Fitting a minibinder to ribosomal protein bL9

A protein surface that mixes charged and greasy side chains asks two things of a binder. Nonpolar groups need a snug cover, while any charge that loses its water needs a new partner. Our target, the bacterial large ribosomal subunit protein bL9, is rich in both kinds of side chain, and our binder has just 64 residues with which to satisfy them.

Target sequence: MQIILREDLQGKGKAGEIIEVKDGFARNYLIPQGIAFPATDSFINVYKEEEKSTKRIAEKLRKGAISVQAALEGKVFTLKVKSGEEGKLFGSVTSQNIVDEVAKVGIELDKKKLKLDDNIKEIGEFEVPYKIHPEVDINIKVVVEAEEEATEE

Starting binder: SYRERAERLAKSSRISKMILRAYAEEIEELVKRGDYEGARYALGDYLFLFDAYLIALKREREAQ

In silico complex, binder last:
Amino acid sequence: MQIILREDLQGKGKAGEIIEVKDGFARNYLIPQGIAFPATDSFINVYKEEEKSTKRIAEKLRKGAISVQAALEGKVFTLKVKSGEEGKLFGSVTSQNIVDEVAKVGIELDKKKLKLDDNIKEIGEFEVPYKIHPEVDINIKVVVEAEEEATEE
Amino acid sequence: SYRERAERLAKSSRISKMILRAYAEEIEELVKRGDYEGARYALGDYLFLFDAYLIALKREREAQ
């Protein structure tokens, strides 16, 4: 019996592939479990329509990521960190601190997509890679400035 | 059990009106060419998917 796979099947084939399997395997397992369709013209069309919808959703996500990239382009995010004598930072700038600062301009970042290997412990200008989408990324410009200790501390 | 499988399928994104229509068309074609055994299997698959689709509809209504 010929079937079209809706998902990868280990050792048998990949999603979208038409393969021949024993009738009992198709009728009692693959089809009822939603792993495959019968390889008829009607079901091949169903698979193609599902794939088309998946591609449309993926493209919408990619375009949304490009919009976020454009919104971040040219922006500089200043973070102030408490410092002591000689400009040493008592704390550090974490990925969460960057996410929080960017949120002030209405952009929600995913902390896990920021490529900040080590927290920022120095004053300066930094570029933090952010992978918005597998095909869309940006370097977020971060300026770390010393916030003088409050005289009340 | 049958009911547990139908509920599991209803929670997945693997059931739709388009699939039910494709089974109805397949059953019709099998009957036309005299493949009554194939039609019987397709009918069983259709009824199971139809029950799962009804469960999915109830879940969508309750989620609103």

Every structure and binding effect here is an estimate from computation, and none has been measured. Each mutant is built on and compared with the best design so far, called the parent. At the outset, the model cannot place the binder on the target with confidence.

Mutant 1. A first look at E25D suggests no change in predicted binding. The swap shortens an acidic side chain in the binder's second helix and keeps its charge. Neither version has a dependable pose, so there are no contacts to interpret. The starting design remains the parent.

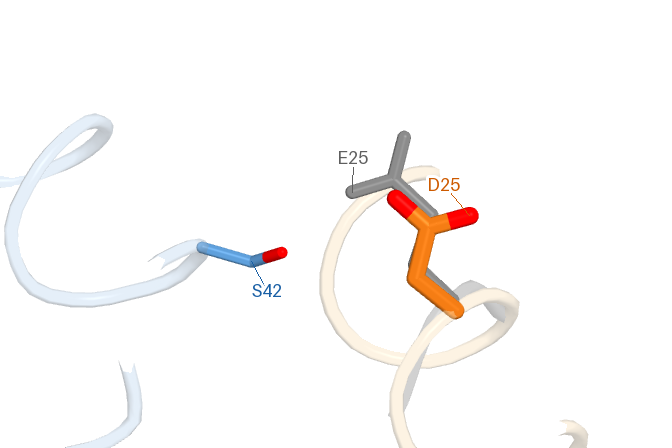
E25D near target Ser42, with the old side chain in gray, the new one in orange and target residues in blue. Each close-up shows one of several predicted models, with close polar atoms joined by dashes; the text counts only contacts that most of the models share.

Mutant 2. Next come R14S and M18Y together, and predicted binding worsens. The second helix loses a positive charge and trades a flexible methionine for an aromatic ring. The binder's placement is still uncertain, so contacts cannot explain the drop, and neither swap can be singled out. Both are discarded.

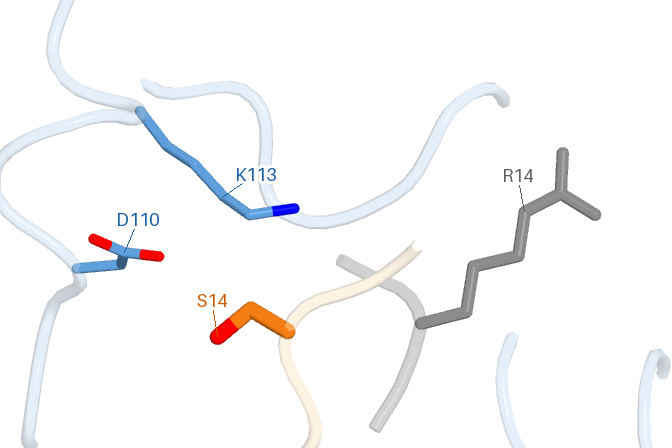
R14S near target Asp110 and Lys113, with the old binder laid onto the new pose.

Mutant 3. D45S, in the binder's third helix, weakens modelled binding. A small neutral hydroxyl replaces a negatively charged carboxylate. The charge may matter, but without a reliable pose for either design we cannot name a partner for it. Asp45 stays.

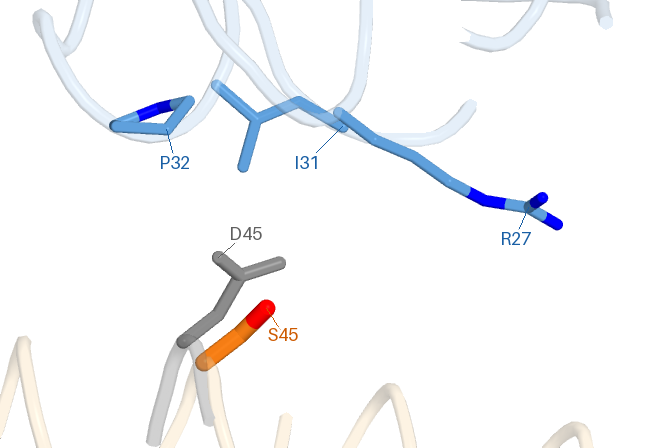
D45S with target Arg27, Ile31 and Pro32.

Mutant 4. The M18R and E26Y double mutant is predicted to outperform the parent. The binder now settles into a credible pose, with both new residues of its second helix touching the target. Arg18 lies against the target's Val46 and Glu49, while Tyr26 covers the target's Met1, Pro38 and Thr40. Arginine offers a greasy stem with a positive tip, a plausible match for a valine beside an acid, and a ring should suit proline better than glutamate does. The credit belongs to the pair, and this becomes the parent.

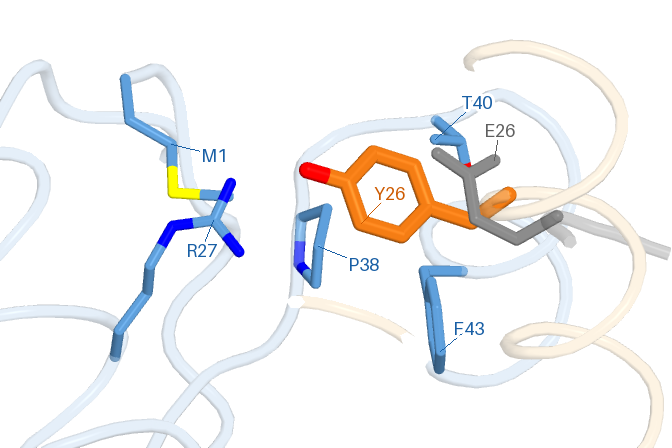
E26Y with target Met1, Arg27, Pro38, Thr40 and Phe43.

Mutant 5. With L9S and D45E, the binder is expected to hold the target about as firmly as before. In the first helix, Leu9 rests against the target's Gln33, whereas serine finds no lasting contact. Binder Asp45 forms a salt bridge with the target's Arg27, and the longer glutamate leans on the target's Ile31 instead. Elsewhere, binder Arg5 gains a hydrogen bond to the backbone of target Pro32, and binder Arg14 loses one to that of target Gln33. The changes may cancel out, and the parent is unchanged.

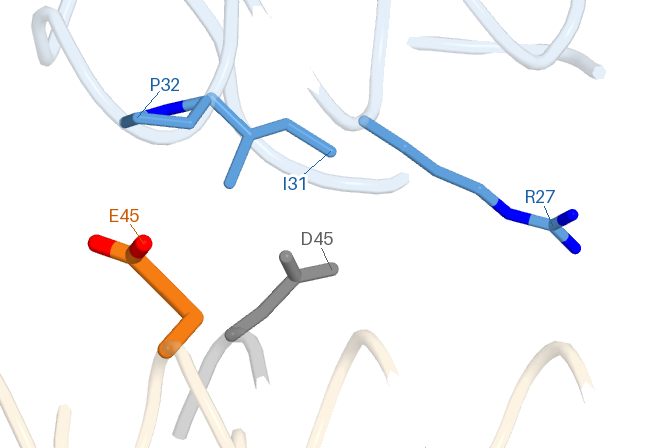
D45E with target Arg27, Ile31 and Pro32.

Mutant 6. Predicted affinity after L49Y turns out higher. Leu49, in the binder's third helix, sits against the target's Phe37. Tyrosine gives up that contact and hydrogen bonds to the target's Arg6, so a polar tip on a long side chain may be what helps. The interface also shifts: binder Arg5 bonds to the backbone of target Pro32, and binder Arg14 leaves the target's Gln33 and Gly34 for its like-charged Arg6. The gain therefore need not come from the tyrosine's bond alone. L49Y is carried forward.

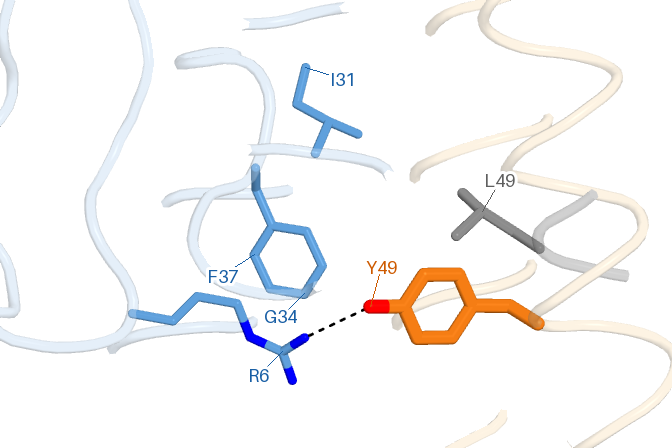
L49Y with target Arg6, Ile31, Gly34 and Phe37.

Mutant 7. At a glance, I19V looks neutral for predicted binding. Ile19, in the binder's second helix, touches the target's Phe37. Valine keeps that contact and also meets the target's Val46, while binder Arg14 loses its links to the target's Arg6, Glu7 and Gly34. Either branched, nonpolar side chain seems to suit this greasy patch. The parent keeps isoleucine.

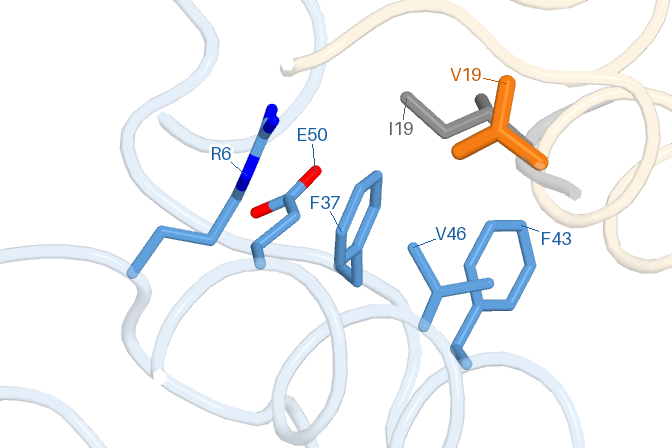
I19V with target Arg6, Phe37, Phe43, Val46 and Glu50.

Mutant 8. Now I19R arrives with Y26A, and predicted binding worsens sharply. In the parent, Ile19 meets the target's Phe37 and Tyr26 spreads over the target's Pro38, Thr40 and Phe43. The mutant has no trustworthy pose at all. Pushing a charge into a nonpolar patch could do this, as could cutting a ring back to a methyl group, and we cannot divide the blame. Both swaps are dropped.

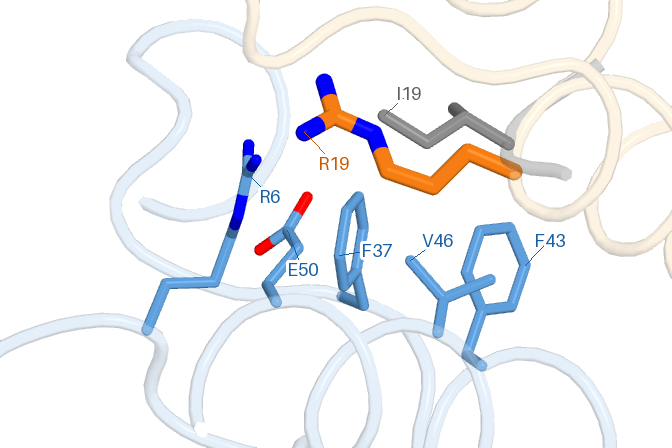
I19R laid onto the earlier design's pose, with target Arg6, Phe37, Phe43, Val46 and Glu50.

Mutant 9. R5A, in the binder's first helix, leaves modelled binding as it is. Arg5 donates a hydrogen bond to the backbone of the target's Pro32, and alanine makes no lasting contact. That bond appears dispensable, perhaps because water serves both partners nearly as well. The parent stands.

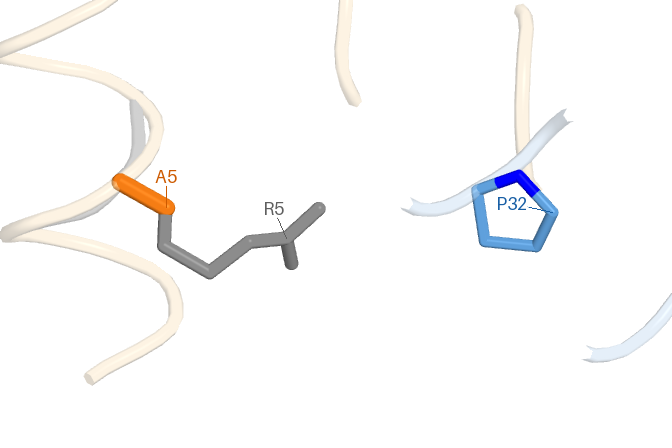
R5A beside target Pro32.

Mutant 10. The Y26L mutant runs level with the parent in predicted binding. Binder Tyr26 reaches the target's Pro38, Thr40 and Phe43, while leucine retains only Pro38. This suggests that an aromatic ring is optional here, and that nonpolar bulk against the proline is enough. With nothing gained, tyrosine stays.

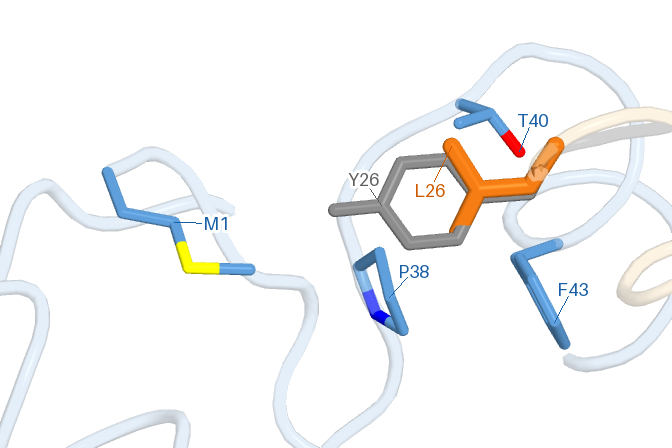
Y26L with target Met1, Pro38, Thr40 and Phe43.

Mutant 11. With D45L, the binder is predicted to hold the target far less firmly. In this parent, Asp45 lies against the target's Ile31, and leucine touches both Ile31 and Pro32. That looks like a good nonpolar match, but binder Arg5 loses its hydrogen bond to target Pro32 and binder Tyr49 loses its bond to target Arg6. Leucine may be nudging the binder out of position. Since serine also fares worse and glutamate is tolerated alongside L9S, negative charge may be what counts, although this parent shows no salt bridge here. Asp45 is retained.

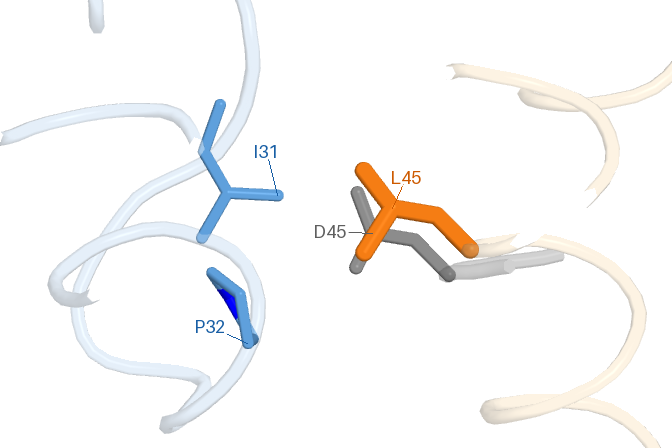
D45L with target Ile31 and Pro32.

Mutant 12. Computed affinity following S16T comes out higher. Neither serine nor threonine at this position in the second helix makes steady contact with the target, so local contacts do not explain the gain. Farther away, binder Arg5 settles against the target's Pro32 and Gln33, and binder Arg8 hydrogen bonds to the backbone of that Gln33. Binder Arg14 leaves the target's Arg6, giving up a backbone hydrogen bond but also escaping a like charge. The added methyl may subtly adjust how the helices sit. This is the new parent.

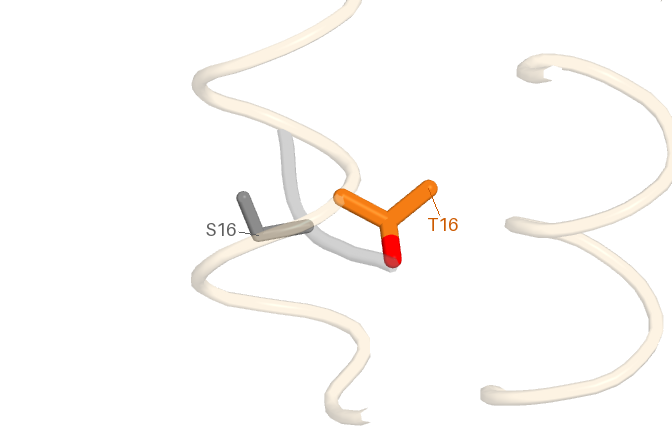
S16T, with no target residue close enough to be drawn.

Mutant 13. A quick check of R14Y shows little change in predicted binding. Binder Arg14 now forms a salt bridge with the target's Glu49, but also sits near the target's positive Arg56. Tyrosine only grazes Glu49, which binder Ile15 now touches. Losing an attraction and a repulsion together plausibly comes out even. The swap is not kept.

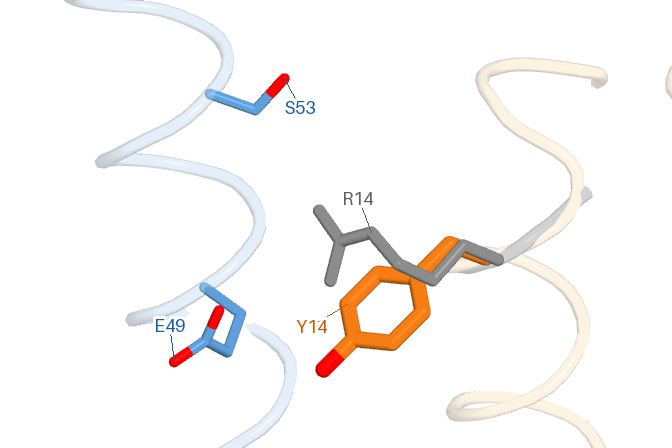
R14Y with target Glu49 and Ser53.

Mutant 14. Here the swap is R18M, and predicted binding holds. Binder Arg18 lies along the target's Glu49 and forms a salt bridge with it. Methionine, the original residue, cannot pair charges but touches the target's Val46 as well as Glu49. A long, flexible side chain seems sufficient in this parent. That hints that E26Y drove the gain in mutant 4, though other swaps have accumulated since. Arg18 remains.

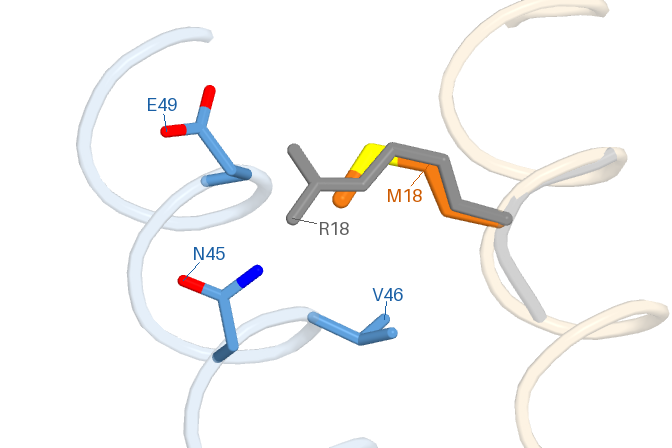
R18M with target Asn45, Val46 and Glu49.

Mutant 15. R5Q in the binder makes no real difference to modelled binding. Glutamine preserves the hydrogen bond to the backbone of target Pro32, but loses arginine's close fit against the target's Pro32 and Gln33. As with alanine earlier, the position seems undemanding. The parent is unchanged.

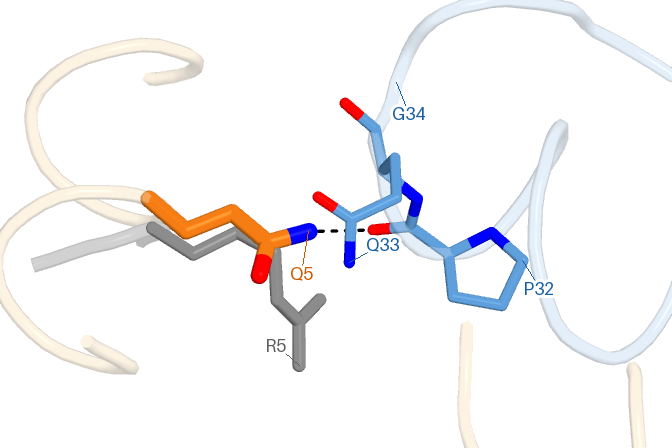
R5Q with target Pro32, Gln33 and Gly34.

Mutant 16. Predicted binding of the E25N mutant matches the parent's. Binder Glu25 hydrogen bonds to the target's Ser42, while the shorter, neutral asparagine only brushes it. The bond probably adds little, as is common for polar contacts that compete with water. Glu25 stays.

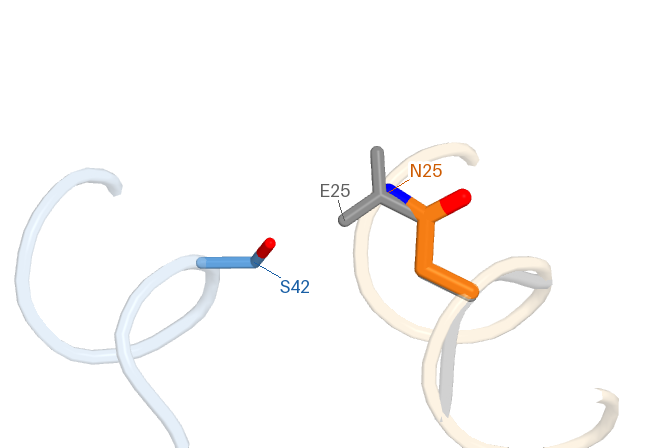
E25N beside target Ser42.

Mutant 17. With L9E and Y41F, the binder is expected to grip about as well as the parent. Binder Leu9 rests on the target's Gly34, whereas glutamate forms a salt bridge with the target's Arg6 but approaches its negative Glu50. In the binder's third helix, Phe41 keeps tyrosine's contact with the target's Arg27 and adds the neighboring Asn28. Binder Arg8 loses its hydrogen bond to target Gln33. Gains and losses appear to balance, and neither swap is kept.

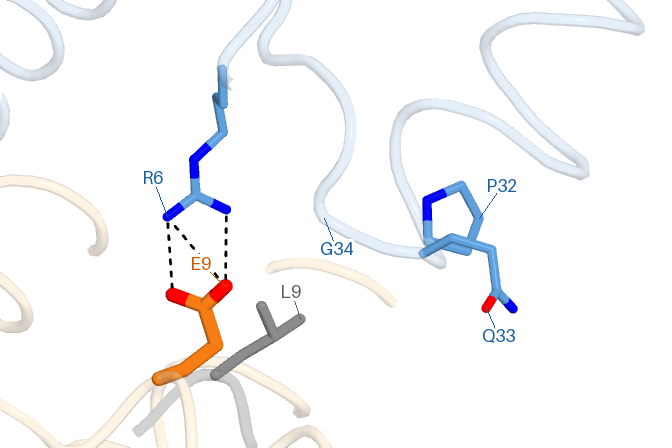
L9E with target Arg6, Pro32, Gln33 and Gly34.

The best design overall is mutant 12, which carries S16T, M18R, E26Y and L49Y. Its predicted binding is far better than the starting design's, and its interface is modelled with confidence.

Final binder: SYRERAERLAKSSRITKRILRAYAEYIEELVKRGDYEGARYALGDYLFYFDAYLIALKREREAQ

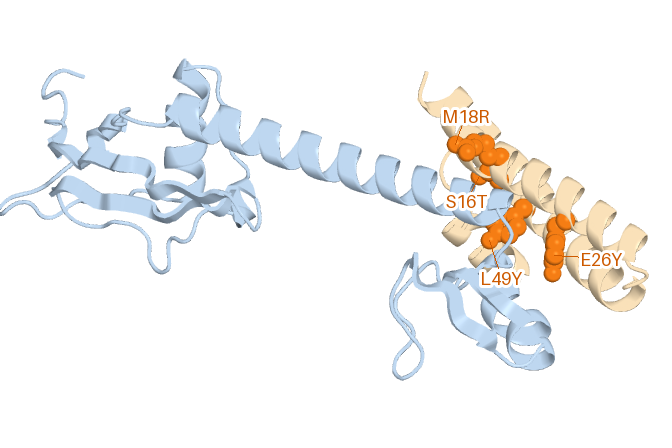
The final complex, with the target in pale blue, the binder in pale orange and side chains that differ from the start as orange spheres.

So what does bL9 want? The predictions favor a helix that covers its nonpolar patch. Binder position 19 takes isoleucine or valine against the target's Phe37 and Val46, and position 26 takes tyrosine or leucine against the target's Pro38. Between them, binder Ala22 and Tyr23 meet the target's Phe43. Position 18 accepts a long side chain, arginine or methionine, beside the target's Glu49.

Away from that patch, the predictions favor tyrosine at binder position 49, within hydrogen-bonding reach of the target's Arg6, and an acid at position 45. They also prefer threonine to serine at 16, apparently for indirect reasons. The polar contacts from binder positions 5, 14 and 25 look negotiable. The things to avoid are serine or especially leucine at 45, and a charge at 19 combined with a loss of bulk at 26.